The target is an archaeal HTH dtxR-type domain-containing protein, or possibly one domain of it: MASMDALSESAEMMIKNINELAADEKRVRTSDLATKTDLKPATVTEMIQRLGDLGLVDYEAYHGVHLTKQGQHVADVIEHRFNILERFLTEILGVEGNEAAEVACRMEHVLTRDVEHKLTTFLGIDPKKESELFCHKINIEEDNEPRYLPLSNFNEGKMGTVKLIFEDNELSKILDGQGVKPGNKLMLKKREGNIFNVETEEGNFSLDRDSASKIIIQN

The starting design is an 89-residue helical minibinder: MSNEELLRIARRLLRMARRIDDRDAKGRIGDLVSEILALILSTDDIRDVADDIVQVLVRLHDEAKRGGLRDMVRVVNRLYSRFQRRLEQ

The two are predicted to dock like this:
Amino acid sequence: MASMDALSESAEMMIKNINELAADEKRVRTSDLATKTDLKPATVTEMIQRLGDLGLVDYEAYHGVHLTKQGQHVADVIEHRFNILERFLTEILGVEGNEAAEVACRMEHVLTRDVEHKLTTFLGIDPKKESELFCHKINIEEDNEPRYLPLSNFNEGKMGTVKLIFEDNELSKILDGQGVKPGNKLMLKKREGNIFNVETEEGNFSLDRDSASKIIIQN
Amino acid sequence: MSNEELLRIARRLLRMARRIDDRDAKGRIGDLVSEILALILSTDDIRDVADDIVQVLVRLHDEAKRGGLRDMVRVVNRLYSRFQRRLEQ
Repeated sequence: MASMDALSESAEMMIKNINELAADEKRVRTSDLATKTDLKPATVTEMIQRLGDLGLVDYEAYHGVHLTKQGQHVADVIEHRFNILERFLTEILGVEGNEAAEVACRMEHVLTRDVEHKLTTFLGIDPKKESELFCHKINIEEDNEPRYLPLSNFNEGKMGTVKLIFEDNELSKILDGQGVKPGNKLMLKKREGNIFNVETEEGNFSLDRDSASKIIIQN
Repeated sequence: MSNEELLRIARRLLRMARRIDDRDAKGRIGDLVSEILALILSTDDIRDVADDIVQVLVRLHDEAKRGGLRDMVRVVNRLYSRFQRRLEQ
């Protein structure tokens, strides 16, 4: 399947323009966006509605639009891409600053994650710092939140606490009876391919990978 | 399995979140659903964001359950199941 860009270029440009116009104000009028983008107001409204369907903007007719937390993260990613591209053009290729900025602005919308990563690596930017920037801006607000993982990825011989089960049918009922329920301790005794041997207060039993993947453990 | 199916389910969650009466729950759940959308949209390969999606889905499940939003919990479970199948392919 052809990779669908996360957002179309026009959608990314609209997010960028909302971000720029919202400097001192929380809501941006669609008329100001139409002026900035040189687009008809109806076209701007349609684009804003699509961004709203994606959860990237909050739009109220006659009151304007602002970026949601996630919309702001997309804007920050685009800005980061611009900065990487501008630096590459100036520092590596020796392109004059005004031309570099113009080209980077046009290129930022076609930059894939893979190319962004490779450019970052080439420029000597710590890949961990870039990954942390991207993940941080995508809204994991509390650095010290507990980390969760599926039982299918848990370590043999380790004890953990069941956080939740992503299932509300007959499987959840059976697991409850076996002592796999929120708050209970569980040990992964042994993993043999797709068979997970576990122990709870109710005893020992085996789970297949599908069931194990639905059980979330707090480490 | 394409990211399109994951996006469709996440968009349904966003529509459900917009109908929540409790303003604070609406905000928290809306933010979590938007995070999931942003993570899926950030990459062509869902494996790149797998751990982050699990963290957000756990929080979303918690919030929906705390709010008594049984229909939303069912949709969250469906999204997680499709996401896991996507990872195994």

Binder helices 3 and 4 start against a largely hydrophobic patch formed by the target's Tyr148, Leu164, Phe166 and Ile216, with Lys163 and Ser213 alongside. Helices 1 and 2 reach a separate surface around the target's Gly52 and Gln70. All structures and binding effects here are computed, not measured. Mutations are always in the binder, and each variant is compared with the incumbent, the best design so far.

## Variant 1

Asp52 to Pro with Leu57 to Phe gives what is expected to be a stronger binder, and the new incumbent. Both lie in helix 3. Asp52 only grazes the target's Ile140, and proline makes no lasting contact. Phe57, like the leucine, meets the target's Phe166, where a second aromatic ring may fit better. The binder also resettles, bringing its Val54 against the target's Pro150.

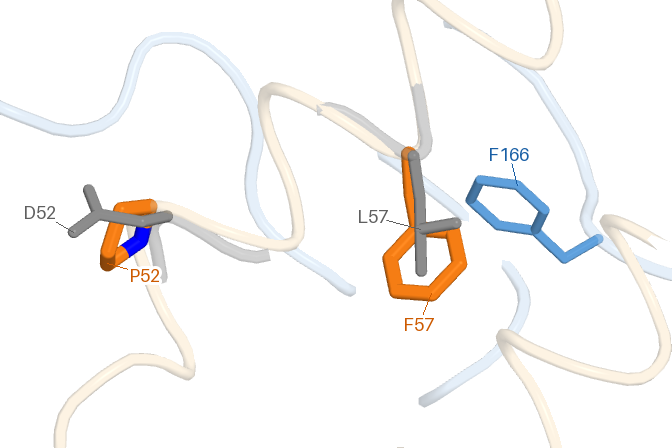
Asp52 to Pro and Leu57 to Phe with target Phe166, showing old side chains in gray (overlaid on the new pose), new ones in orange and target residues in blue. In every panel, a dashed line is a polar contact in that particular model; a bond that most other predictions lack is treated as absent in the text.

## Variant 2

Arg15 to His and Ser81 to Trp leave predicted binding about level, so the incumbent stays. Neither residue at 15 engages the target. In helix 4, Ser81 skims the target's Phe166 and Lys214, whereas tryptophan rests against both, reaches Glu167 and hydrogen-bonds to the Phe166 backbone. The added contact brings no evident gain.

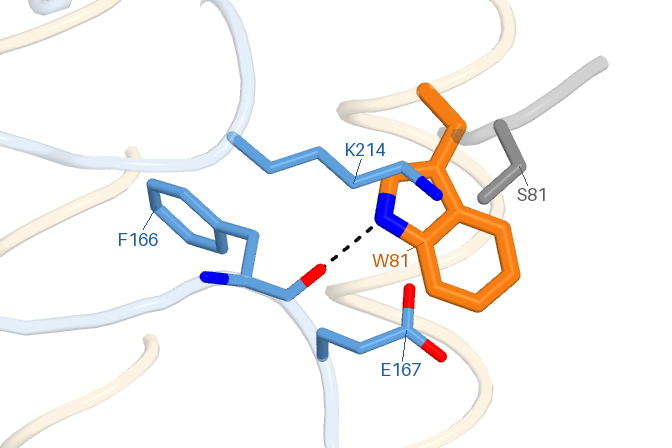
Ser81 to Trp, with target Phe166, Glu167 and Lys214.

## Variant 3

With Asp31 to Glu and Val54 to Asn, a far weaker binder is expected, and both are dropped. Glu31 in helix 2 brushes the target's Phe134, where aspartate had no stable partner. Polar Asn54 largely gives up valine's contact with the target's Pro150, and binder Val58 leaves Phe166. Loosened hydrophobic packing is the likely cost.

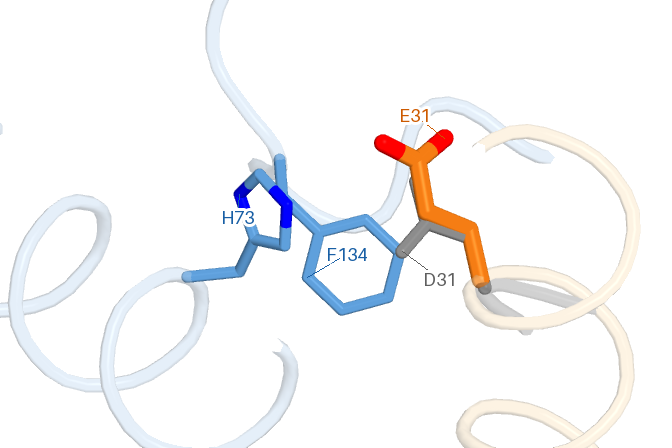
Asp31 to Glu, overlaid, with target His73 and Phe134.

## Variant 4

Phe57 to Tyr plus Asn77 to Tyr is expected to make a much weaker binder and is discarded. Both positions still touch the target's Phe166, and Tyr77 in helix 4 extends to Glu167 and Asp168. Yet binder Val58 loses Phe166, suggesting that the bulkier pair crowds that ring.

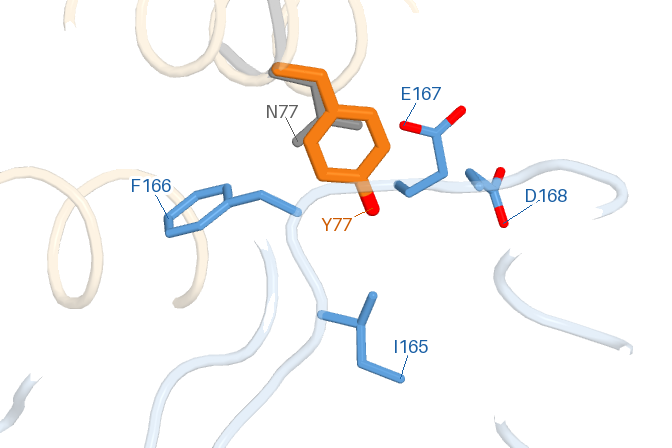
Asn77 to Tyr, overlaid, with target Ile165 through Asp168.

## Variant 5

Tyr80 to Val and Glu88 to Asp, both in helix 4, yield a far weaker predicted binder, which is set aside. No reliable complex emerges. In the incumbent, Tyr80 lies against the target's Phe166, Ser213 and Ile216 and hydrogen-bonds to the Ser213 backbone, while Glu88 forms a salt bridge with Arg209. Valine lacks tyrosine's reach and hydroxyl, and aspartate shortens the acid, so either could contribute.

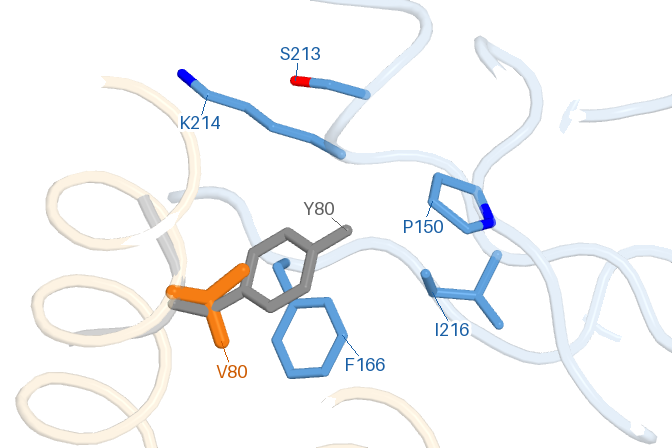
Tyr80 to Val, placed on the earlier pose, with target Phe166, Ser213 and Ile216.

## Variant 6

Arg23 to Ala with His61 to Tyr is expected to be a weaker binder, leaving the incumbent in place. Position 23 stays off the target. In helix 3, Tyr61 keeps histidine's partners, the target's Leu164 and Phe166. The larger ring may fit less well, but the contacts do not explain the loss.

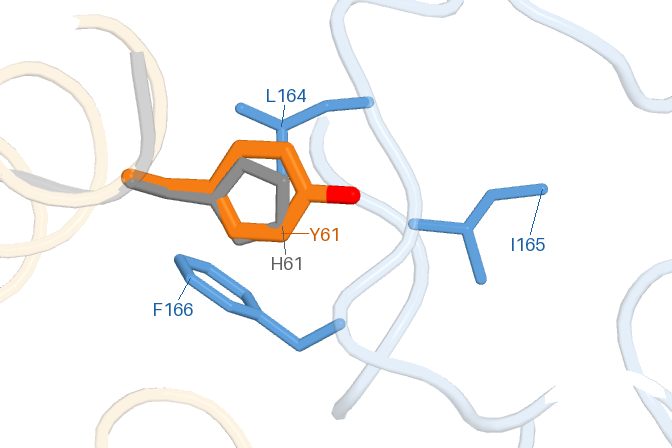
His61 to Tyr, overlaid, with target Leu164, Ile165 and Phe166.

## Variant 7

Leu7 to Ser and Arg15 to Lys, in helix 1, make little difference to predicted binding and are not kept. Position 7 has no partner either way. Unlike arginine, Lys15 reaches the target's Asn19 and Glu20, hydrogen-bonding to the Asn19 backbone. Binder Glu88 meanwhile loses its salt bridge to Arg209, perhaps offsetting any gain.

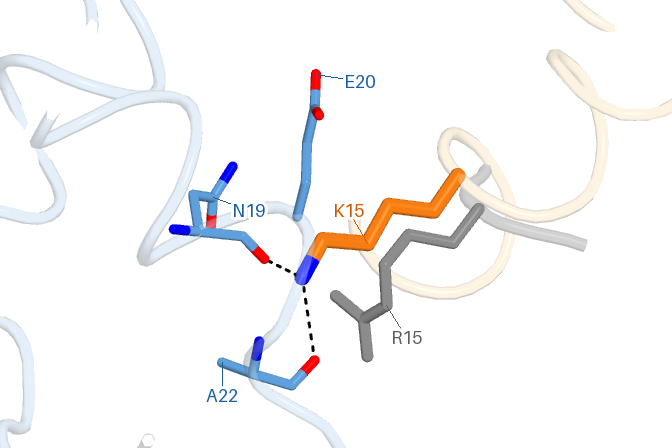
Arg15 to Lys, with target Asn19, Glu20 and Ala22.

## Variant 8

Combining Gln55 to Phe with Gln84 to Tyr gives a much weaker predicted binder, and the incumbent stands. Gln55 in helix 3 hydrogen-bonds to the backbone of the target's Tyr148. Phenylalanine touches Ile140, Glu145 and Tyr148 but cannot make that bond, which may leave a backbone group unsatisfied. Position 84 trades a glancing contact with Ser213 for Pro150, and binder Glu88 loses its salt bridge.

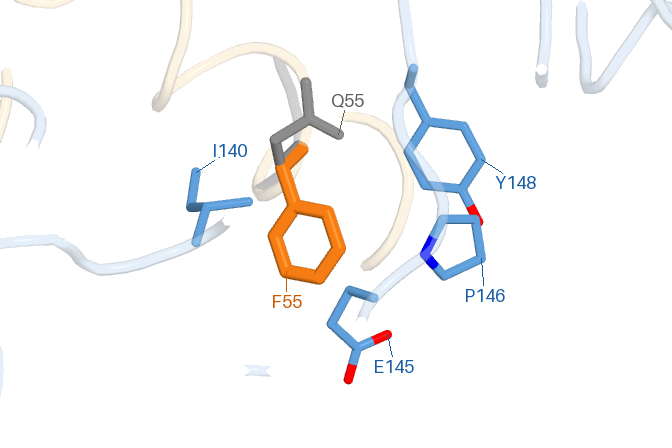
Gln55 to Phe, overlaid, with target Ile140, Glu145, Pro146 and Tyr148.

## Variant 9

After Leu14 to His and Asp51 to Trp, a weaker binder is expected, so neither is retained. Trp51 in helix 3 finds the target's Pro127 and Leu149, where aspartate had no consistent contact. Position 14 stays away from the target, so a polar histidine there might instead disturb the binder's own packing.

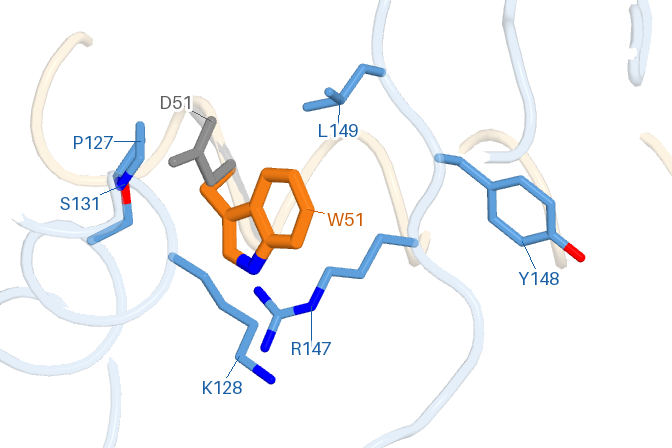
Asp51 to Trp, overlaid, with target Pro127, Tyr148 and Leu149.

## Variant 10

Arg28 to Asp together with Val76 to Ala weakens predicted binding and is dropped. The charge reversal in helix 2 has no direct target partner. In helix 4, Val76 touches the target's Phe166 and alanine falls short, plausibly opening a gap beside the ring. The salt bridge from binder Glu88 also goes.

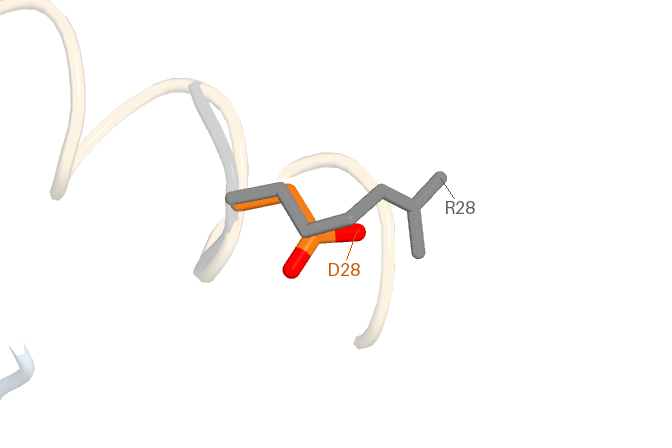
Arg28 to Asp, overlaid, with no target residue near enough to draw.

## Variant 11

Leu14 to Ala with Phe57 to Leu is expected to be a weaker binder, and the incumbent holds. Leu57 still meets the target's Phe166, but binder Val54 loses Pro150 and Glu88 its salt bridge. This fits a preference for phenylalanine at 57, although Ala14, away from the target, could also matter.

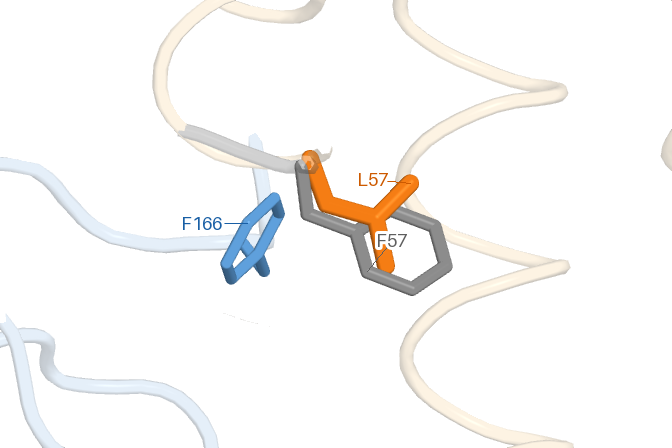
Phe57 to Leu, overlaid, with target Phe166.

## Variant 12

Arg59 to Tyr and Leu69 to Phe produce a stronger predicted binder, which becomes the incumbent. Arg59 in helix 3, initially paired with the target's Glu145, has no steady partner by now. Tyrosine settles against the target's Tyr148, adding aromatic packing. Loop position 69 stays clear of the target, so any contribution from it is probably indirect.

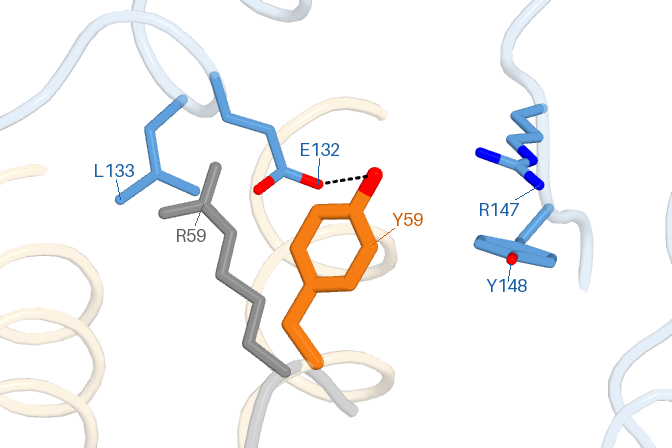
Arg59 to Tyr, with target Glu132, Leu133, Arg147 and Tyr148.

## Variant 13

With Ser42 to Gln and Glu88 to Ala, a stronger binder is expected, and both carry forward. Gln42 in helix 2 just reaches the target's Phe134, which serine did not, while Ala88 gives up glutamate's contact with Arg209. These contacts hardly explain the gain, but the acid at 88 appears dispensable.

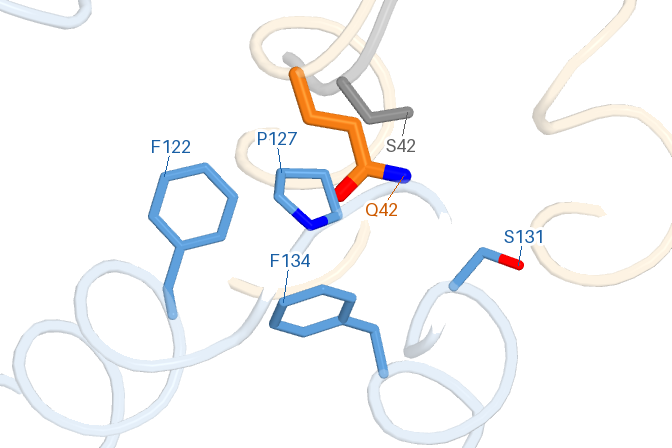
Ser42 to Gln, with target Phe122, Pro127, Ser131 and Phe134.

## Variant 14

Leu41 to Met plus Tyr80 to Trp is expected to give a weaker binder and is not adopted. Position 41 makes no lasting contact. Trp80 retains the target's Phe166, Ile216 and the backbone hydrogen bond to Ser213, but no longer nestles against that serine. Binder Val54 gains Tyr148 while Asp51 loses Pro146, suggesting that the larger ring reseats the interface.

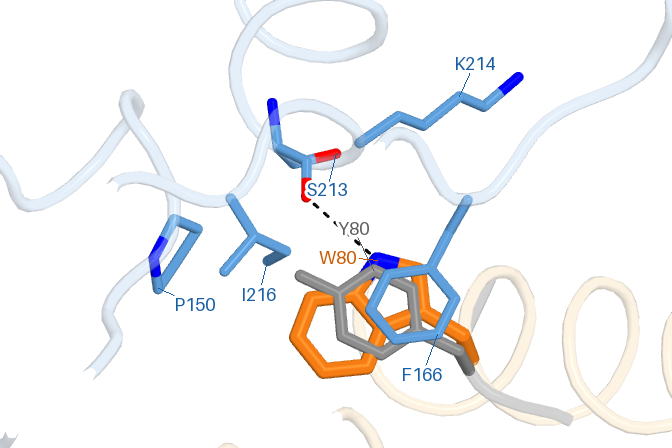
Tyr80 to Trp, overlaid, with target Phe166, Ser213 and Ile216.

## Variant 15

Asp31 to Leu and Tyr59 to Arg weaken predicted binding, so the incumbent remains. Leu31 replaces an acid near the target's Asp114 and contacts Asn83, Ile84, Arg87 and Ile125. Arg59 abandons Tyr148 for a hydrogen bond to the Gly124 backbone. Helix 1 gains contacts too, including a salt bridge from Arg11 to the target's Asp76. The new arrangement may not repay the lost aromatic packing.

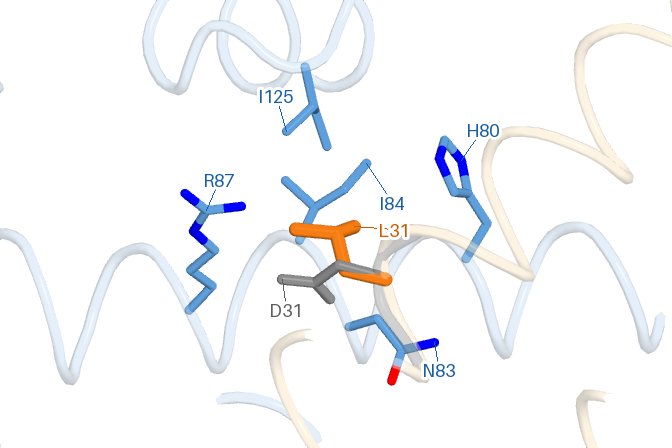
Asp31 to Leu, overlaid, with target Asn83, Ile84, Arg87 and Ile125.

## Variant 16

Ala38 to Leu with Tyr80 to Ile is expected to be a far weaker binder and is discarded. The binder finds no dependable placement. Ala38 in helix 2 has no stable contact in the incumbent, whereas Tyr80 spans the target's Phe166, Ser213 and Ile216. As with valine, losing the ring and its hydrogen bond is the likeliest cause.

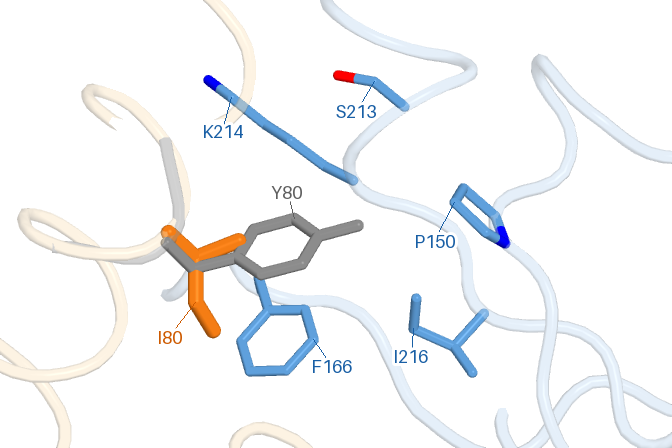
Tyr80 to Ile, placed on the earlier pose, with target Phe166, Ser213 and Ile216.

## What the target wants

The best design is variant 13: MSNEELLRIARRLLRMARRIDDRDAKGRIGDLVSEILALILQTDDIRDVADPIVQVFVYLHDEAKRGGFRDMVRVVNRLYSRFQRRLAQ

It carries Ser42 to Gln, Asp52 to Pro, Leu57 to Phe, Arg59 to Tyr, Leu69 to Phe and Glu88 to Ala. It is expected to be a far stronger binder than the start, with a confidently modelled interface. The early contacts around the target's Gly52 and Gln70 are gone, and binder Glu35 and Leu39 now rest against Phe134.

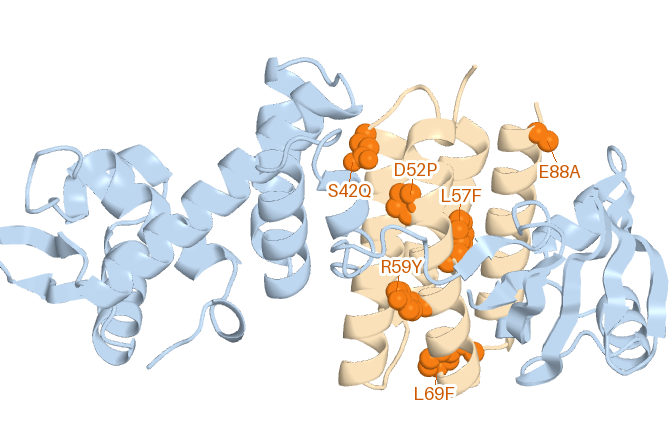
The final complex, target in pale blue and binder in pale orange, with mutated side chains as orange spheres.

Because mutations came in pairs, individual preferences are inferences. The predictions favor enclosing the target's Phe166 with binder Phe57, Val58, His61, Val76, Asn77 and Tyr80. Position 80 seems to need an aromatic that can hydrogen-bond to the Ser213 backbone, with tyrosine ahead of tryptophan. Nearby, they favor a small hydrophobe at 54 against Pro150, glutamine at 55 for the Tyr148 backbone, and tyrosine at 59 against Tyr148. Salt bridges from binder Asp62 to Lys163 and Arg85 to Asp210 line the rim, though neither position was varied.

The predictions argue against aliphatic replacements at 80, a polar residue at 54, alanine at 76, phenylalanine at 55, and tyrosines at 57, 61 or 77. Extra contacts alone are a poor guide, as several variants add them with no predicted benefit.